# Mutating a nanobody against a gammaproteobacterial acyltransferase

The target is an acyltransferase from Gammaproteobacteria: MSIQNLAPLLVVGESTGSINLDGAEDFHAALSSMVGQAQSTVMLFTQELDPELYDQAEFIKAVSDTARSNKRCEIHILICNSSKVARSGHRLIELQKRLSSAIKIHNIPDTEPANNGEFVIVDGIAITHRFSMGFMQGSCEFKSPSEAQKKARYFDRVWRASSPCQEFRRLGI

The starting nanobody, numbered sequentially along its chain, is: QVQLQESGGGLVQAGGSLRLSCAASGSSGIIDVMGWYRQAPGKQREFVAISYNTQTNLAGSVKGRFTISRDNAKNTVYLQMNSLEPEDTAVYYCNVVYNFLEYWGQGTQVTVSA

Predicted starting complex, target first:
Amino acid sequence: MSIQNLAPLLVVGESTGSINLDGAEDFHAALSSMVGQAQSTVMLFTQELDPELYDQAEFIKAVSDTARSNKRCEIHILICNSSKVARSGHRLIELQKRLSSAIKIHNIPDTEPANNGEFVIVDGIAITHRFSMGFMQGSCEFKSPSEAQKKARYFDRVWRASSPCQEFRRLGI
Amino acid sequence: QVQLQESGGGLVQAGGSLRLSCAASGSSGIIDVMGWYRQAPGKQREFVAISYNTQTNLAGSVKGRFTISRDNAKNTVYLQMNSLEPEDTAVYYCNVVYNFLEYWGQGTQVTVSA
Repeated sequence: MSIQNLAPLLVVGESTGSINLDGAEDFHAALSSMVGQAQSTVMLFTQELDPELYDQAEFIKAVSDTARSNKRCEIHILICNSSKVARSGHRLIELQKRLSSAIKIHNIPDTEPANNGEFVIVDGIAITHRFSMGFMQGSCEFKSPSEAQKKARYFDRVWRASSPCQEFRRLGI
Repeated sequence: QVQLQESGGGLVQAGGSLRLSCAASGSSGIIDVMGWYRQAPGKQREFVAISYNTQTNLAGSVKGRFTISRDNAKNTVYLQMNSLEPEDTAVYYCNVVYNFLEYWGQGTQVTVSA
């Protein structure tokens, strides 16, 4: 099934089933819909905050709307390598600067083993995930409490050992 | 650490078939993502097929000709390639994601002659 045909019907925490994501537009549809429905948490684990995934108008709008309309929603971003986007700029970083109470960006700690994770978890129950670095294939599930909670526990462990991005501190905090 | 052993590549005439295998060892559980990518001479590595949980996805250029399957008991993924065309000529790489780490095989050459 295509996410673009299903997006108007998908509800975080209610809609079941895994949906293949193929190409950047599928990721944009999944990410925008899922993040736009967040009530409590958004956890974004990313290698480099890939602009093709995250510096996109629909995604930035979804994050902005969620952060402004739901003050209790915490948007946490773990980035493995922040140097590229710190040099080139990124609209999500600019948004974090304006909404710093809702949006936090941390570097993964130096002690964390190298990994290739690229995923977004919404409310601990929904997940969008890119399988392999450099390729636009992945999966999303708007209700996957077991998989989403497993990755959320991993995210929380890394988050607690992480620190704010030093490069982004010069830009807004 | 996961180790990958690929097999099944070779030379085949157009219209022929090959079956690639990739066995993963060194994991203590079921591997989440297993798949195949390929790289033709002078081109970038491209997606061919992926198996994730109970779902599969194939690149549009190989749909209807290739199938992907896996045997979780052996942590092995298979790529059945039918109706091969010369443009399928490439090095085929097994890709596995286990505990957030990517592992790549060394690649196996597939050559399809006209």

All structures and changes in binding described here are computed predictions, not measurements.

## The CDR loops around target F131

The first mutant, Y52->V + V97->P + F100->I, is predicted to impair binding severely. In the starting nanobody, Y52 in CDR2 lies against target H129, F131 and S139, while F100 in CDR3 nestles among target N115, F119, K151 and Y154. Both rings are lost, and proline may distort CDR3. The mutant cannot be placed reliably on the target, so these explanations remain inferences.

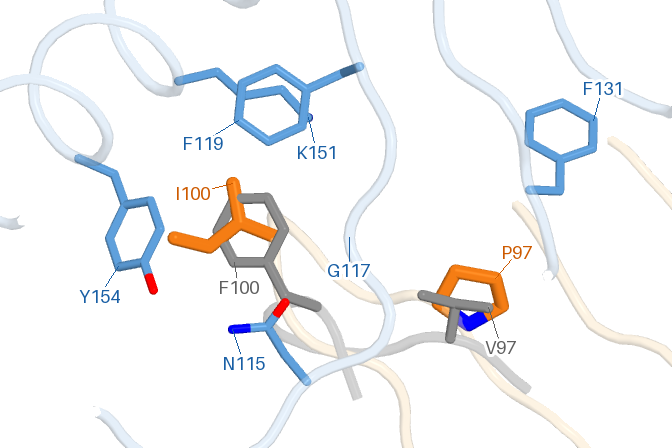
F100->I and V97->P near target F119, F131 and Y154, with old side chains gray, new ones orange and target residues blue. Each close-up shows one of several predicted models, with close polar atoms joined by dashes; the text counts only contacts that most of the models share.

Y52->A + Q55->R + N57->D, all in CDR2, is also predicted to impair binding greatly. Originally, Q55 hydrogen-bonds to target S18 and N57 to target D22. Aspartate would bring a negative charge toward D22, and alanine removes the ring at 52, but no dependable model of the complex emerges to confirm either cost.

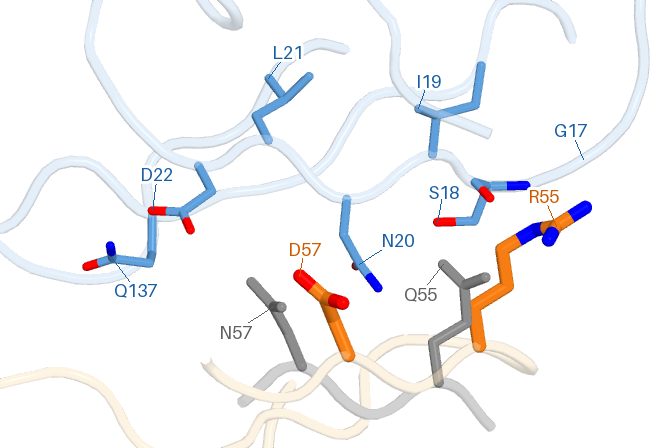
Q55->R and N57->D beside target S18, N20 and D22.

With I50->F + N95->R + F100->Y, the prediction is again much impaired binding. I50 rests on target F131, and N95 only grazes target S132. All the replacements are larger, so crowding is plausible, though the mutant's position on the target is uncertain.

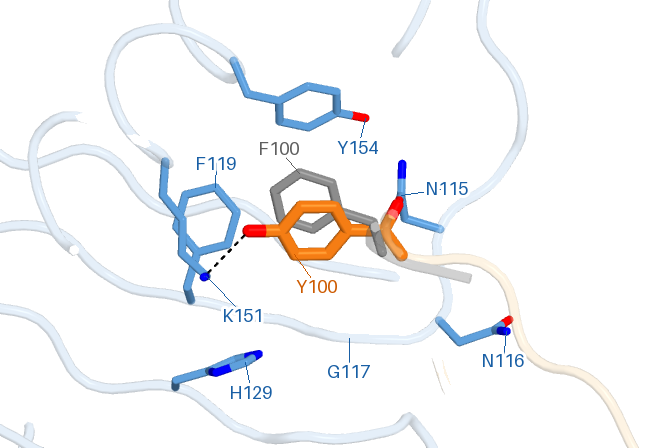
F100->Y among target N115, F119, K151 and Y154.

V33->I + F100->H + E102->L is predicted to impair binding sharply. V33 in CDR1 touches target F131, and E102 hydrogen-bonds to target S132, which a leucine side chain cannot do. Histidine also makes position 100 more polar. Without a trustworthy binding geometry, the blame cannot be divided.

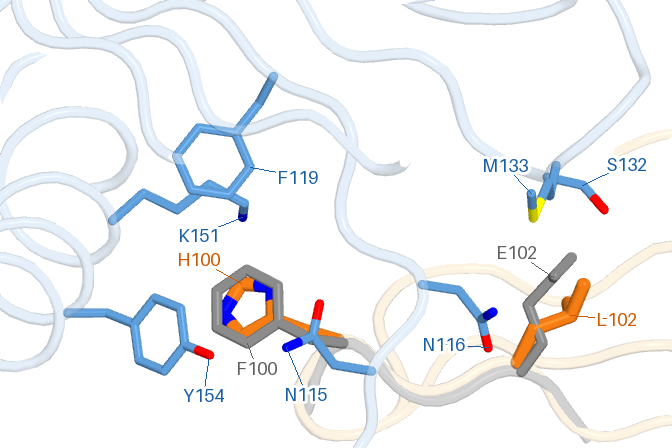
F100->H and E102->L near target F119, S132 and Y154, with the mutant overlaid on the earlier design's pose.

I50->L + Y52->H + E102->Q is predicted to improve binding. L50 keeps target F131 and also reaches Q137, while the smaller H52 retains F131 but gives up H129 and S139. Q102 preserves its backbone hydrogen bond to target N116 and bonds to the backbone of M133 in place of S132, which gains the nanobody's N95 as a partner. Unlike glutamate, glutamine can donate a hydrogen bond, which may suit this loop, although no mutation is tested alone. This mutant becomes the current lead, and all three changes carry forward.

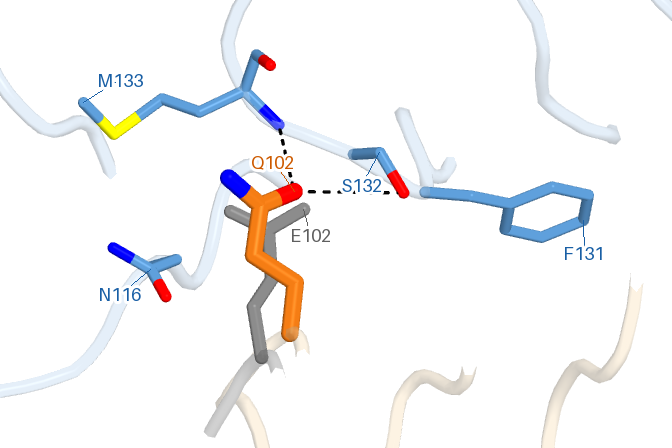
E102->Q beside target N116, S132 and M133.

## CDR2 along target S18, N20 and D22

Relative to the current lead, V33->T + Q55->M + L101->R is predicted to impair binding heavily. M55 touches target S18 and N20 but loses glutamine's hydrogen bond to the S18 backbone, and T33 sets a polar group near target F131. New hydrogen bonds, from R101 to the backbone of target A114 and from framework Y37 to target S132, apparently do not compensate.

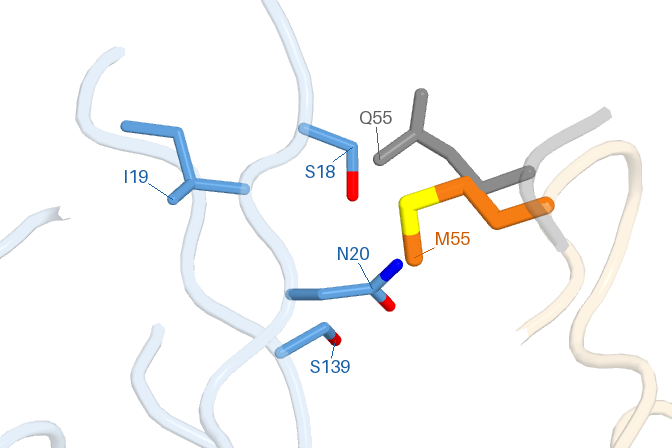
Q55->M beside target S18 and N20.

A large impairment of binding is predicted for L50->F + N57->A + F100->I. F50 adds contact with target N20, but A57 hardly reaches that residue and loses the hydrogen bond to D22. I100 still meets target F119, K151 and Y154, yet leaves N115 and shifts its backbone hydrogen bond from N116 to G117. Thinner coverage at 57 and 100 may outweigh the added ring.

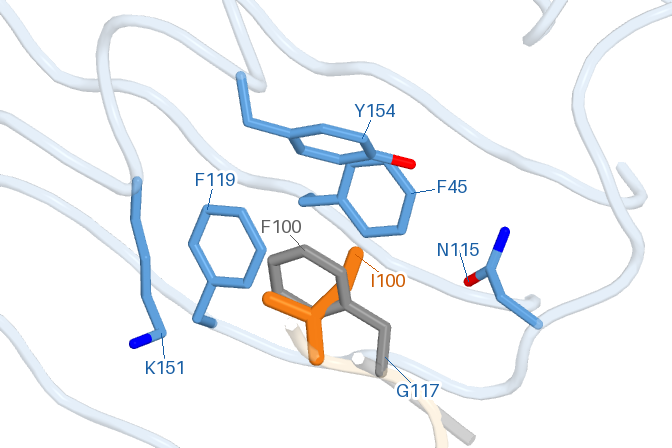
F100->I among target N115, G117, F119, K151 and Y154.

L50->Y + Q55->A + N57->D is predicted to impair binding. Y50 gains hydrogen bonds to target N20 and the backbone of G138, but A55 abandons target S18. D57 puts a negative charge close to target D22, where asparagine had formed a hydrogen bond, so repulsion probably contributes.

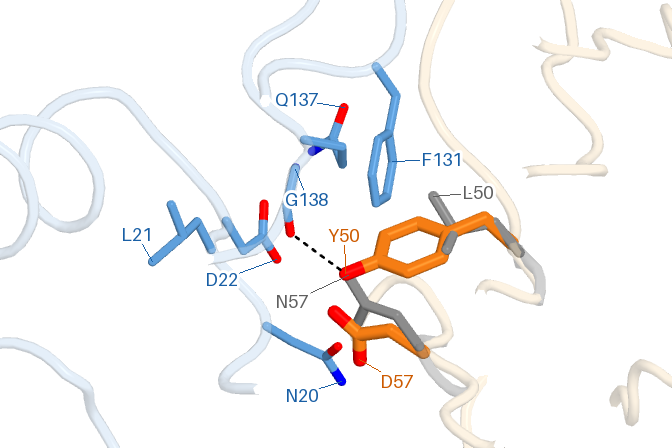
L50->Y and N57->D near target N20, D22 and G138.

For N53->L + N57->D + F100->I, binding is predicted to be strongly impaired. Position 53 is marginal with either side chain. D57 hydrogen-bonds to target N20 instead of D22, and H52 also bonds to N20. Meanwhile, I100 loses target N115, G117 and the backbone bond to N116, suggesting that a branched side chain seats CDR3 less well than the flat ring.

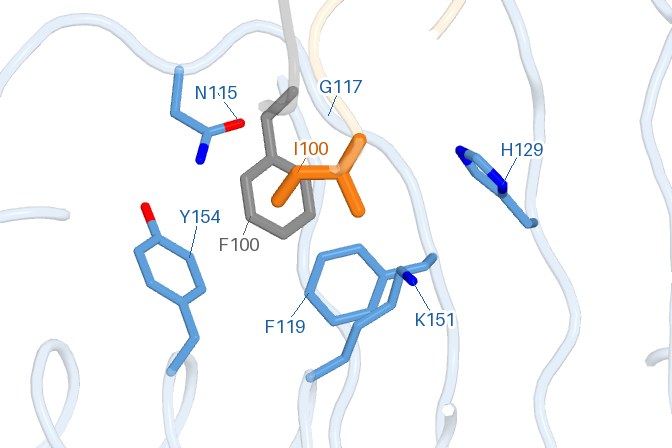
F100->I near target N115, G117, F119 and Y154.

Q55->S + N57->H + N95->K is predicted to impair binding drastically. Each mutation replaces an amide that hydrogen-bonds to the target, at S18, D22 and S132 respectively. Serine may be too short and lysine too long to take over, but the complex is too uncertain to tell.

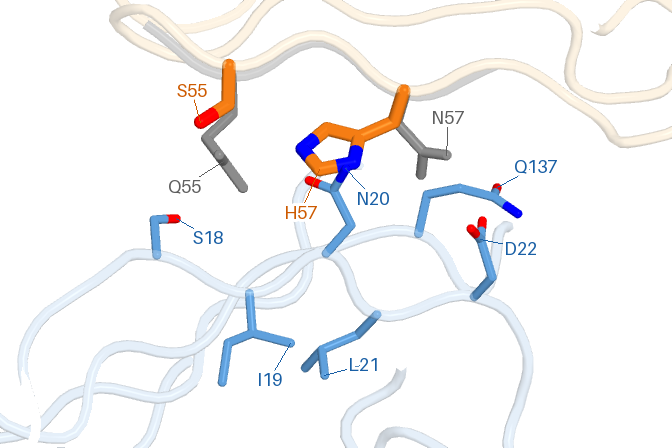
N57->H and Q55->S near target S18, N20 and D22, with the mutant overlaid on the earlier design's pose.

## CDR3 and the target's N115 loop

L50->Q + F100->W + L101->F is predicted to impair binding by a wide margin. Q50 loses target Q137. W100 touches target F119, K150 and K151 but leaves N115, G117 and Y154 and drops the backbone bond to N116. Although F101 now reaches Y154, tryptophan seems too bulky to sit as phenylalanine does.

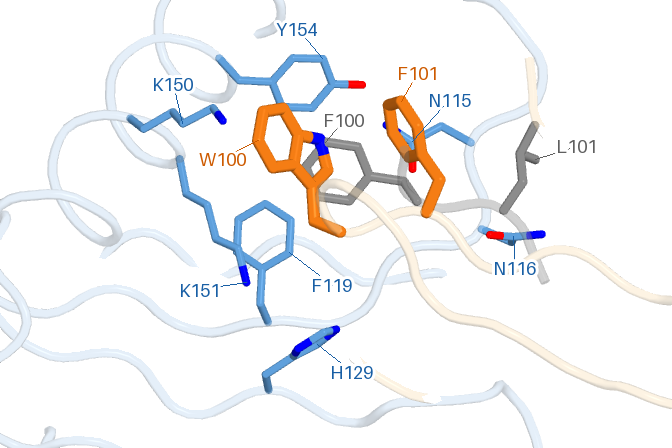
F100->W and L101->F near target N115, F119, K151 and Y154.

H52->R + N53->Q + L101->F is predicted to leave binding essentially unchanged. R52 keeps target F131, reaches S139 and hydrogen-bonds to S18 and N20, while Q53 makes no lasting contact. F101 spreads from target N115 onto P113, N116 and Y154. However, Q55 loses its bond to the S18 backbone, and Q102 trades N116 for N115. Gains and losses appear to cancel, and the current lead stays.

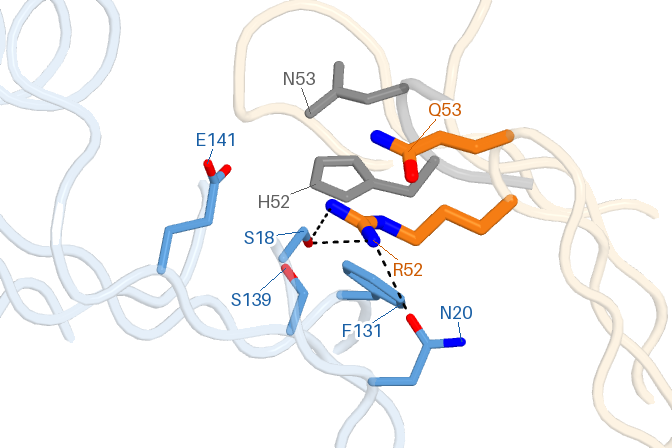
H52->R and N53->Q near target S18, N20, F131 and S139.

The prediction for V33->A + T56->D + F100->L is severely impaired binding. A33 still touches target F131, but D56 loses the backbone hydrogen bond that threonine made to target N20. L100 keeps target F119 and K151 and finds I127 and H129, leaving the N115 loop and Y154. Hydrophobicity alone seems insufficient at 100.

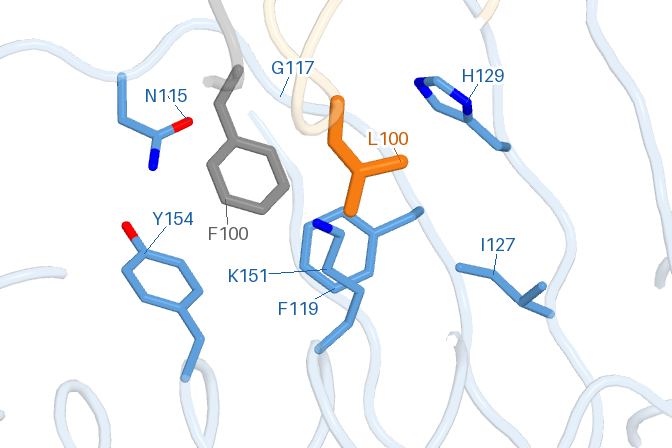
F100->L among target F119, I127, H129 and K151.

T56->V + V97->T + L101->A is predicted to impair binding. V56 preserves the backbone bond to target N20, so that bond does not require threonine's hydroxyl. T97 now only brushes target F131, A101 scarcely reaches N115, and Q102 loses its backbone bond to N116. Reduced nonpolar contact may loosen CDR3.

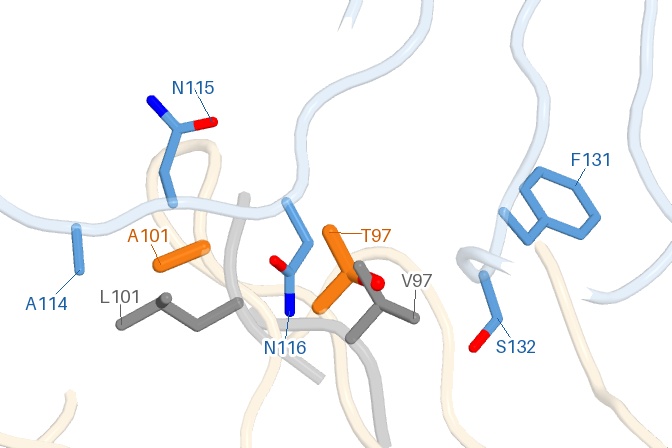
V97->T and L101->A near target N115, N116 and F131.

N57->D + F100->K + Q102->E is predicted to impair binding profoundly. It introduces an acid near target D22, puts a positive charge where phenylalanine lay against target F119 and K151, and removes the amide that bonded to the M133 backbone. Any of these could hurt, and no reliable arrangement of the complex is found.

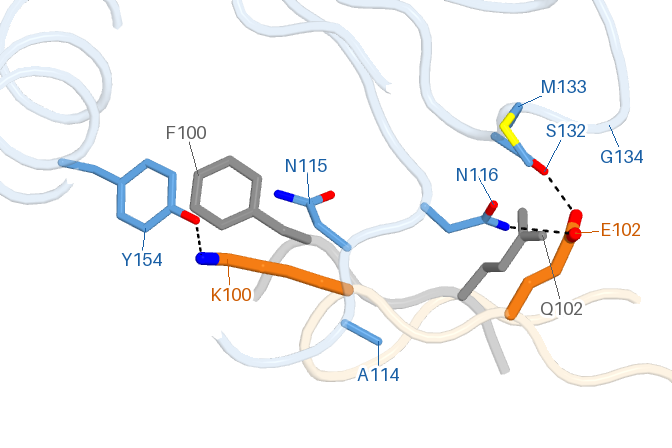
F100->K and Q102->E near target N116, M133 and Y154.

With N95->L + L101->Y + Q102->V, binding is predicted to be greatly impaired. L95 cannot keep the hydrogen bond to target S132, and V102 retains its backbone bond to N116 but loses M133. Y101 bonds to the backbone of target A114, and Y37 to target Q137. Even so, the result suggests that S132 and M133 prefer polar partners.

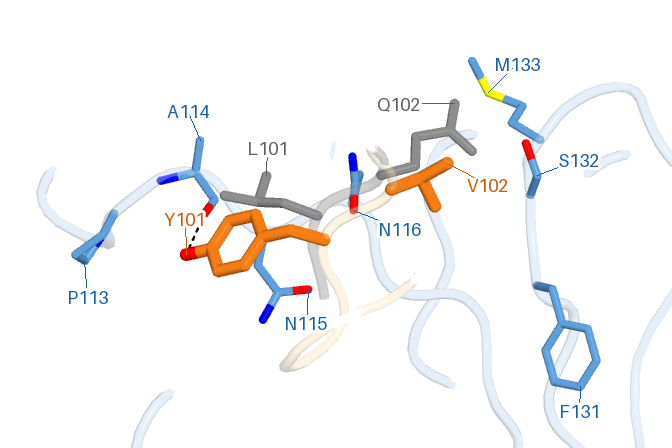
Q102->V and L101->Y near target A114, N116, S132 and M133.

## CDR2 against target F131 and Q137

L50->I + H52->Y + F100->Y is predicted to impair binding severely. The first two mutations restore starting residues: I50 loses target Q137, and Y52 regains S139. Y100 keeps target N115 and G117 but loses F119, K151, Y154 and the backbone bond to N116. The added hydroxyl may not fit where phenylalanine sits.

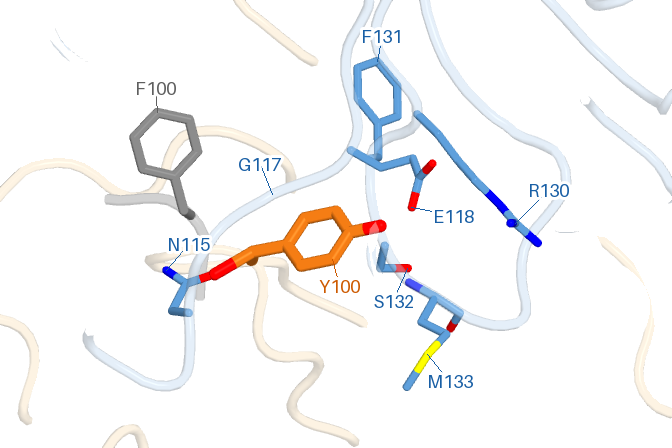
F100->Y near target N115, G117 and F131.

L50->I + N57->F + L101->V is predicted to improve binding. This time I50 holds both target F131 and Q137, and V101 maintains contact with N115. F57 gives up the hydrogen bond to target D22 but lies across N20, L21, D22 and Q137. Broad coverage by an uncharged ring may be worth more than that bond, though the three mutations share the credit. This mutant becomes the current lead.

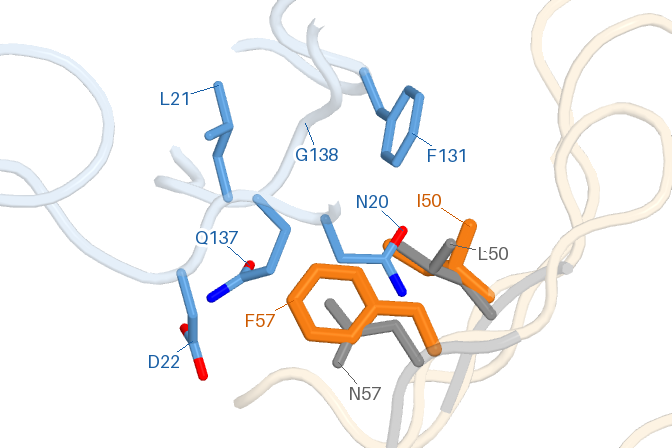
N57->F and L50->I near target N20, L21, D22, F131 and Q137.

## The resulting complex

That last mutant is the best design overall, with a confidently modelled interface and far better predicted binding than the start. Position 50 is back to isoleucine, leaving Y52->H + N57->F + L101->V + E102->Q.

Its sequence is: QVQLQESGGGLVQAGGSLRLSCAASGSSGIIDVMGWYRQAPGKQREFVAISHNTQTFLAGSVKGRFTISRDNAKNTVYLQMNSLEPEDTAVYYCNVVYNFVQYWGQGTQVTVSA

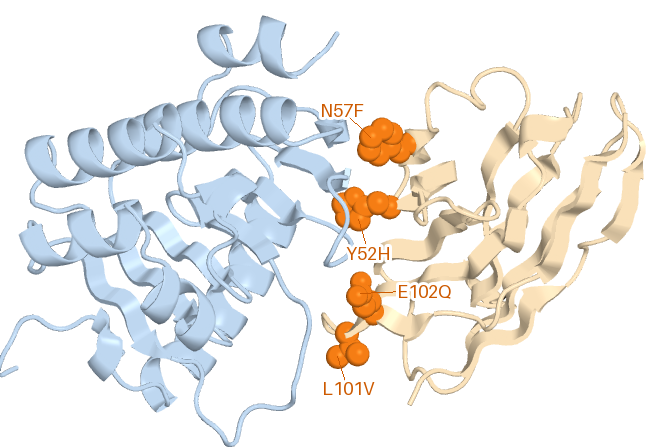
The whole final complex, with the target pale blue, the nanobody pale orange and side chains that differ from the start as orange spheres.

## What this target wants from a binder

The predictions favor phenylalanine at nanobody position 100, against target N115, G117, F119, K151 and Y154, with its backbone bonded to N116. Every mutant replacing it fares far worse, although each carries other mutations too. Nearby, they favor a hydrophobic residue such as valine at 101 and the amides N95 and Q102 facing target S132 and M133.

Around target F131, the favored residues are V33, isoleucine or leucine at 50, and histidine at 52, where arginine also appears tolerable. Along target S18 to D22, the preference is for Q55, a backbone hydrogen bond from 56 to N20, and phenylalanine at 57. Framework Y37, R45 and W104 surround target F135, and F47 meets Q137, but none of these framework positions is varied.

The predictions argue against replacing F100, placing aspartate at 56 or 57, removing the polar groups at 95 and 102, and sacrificing an established fit to add hydrogen bonds elsewhere.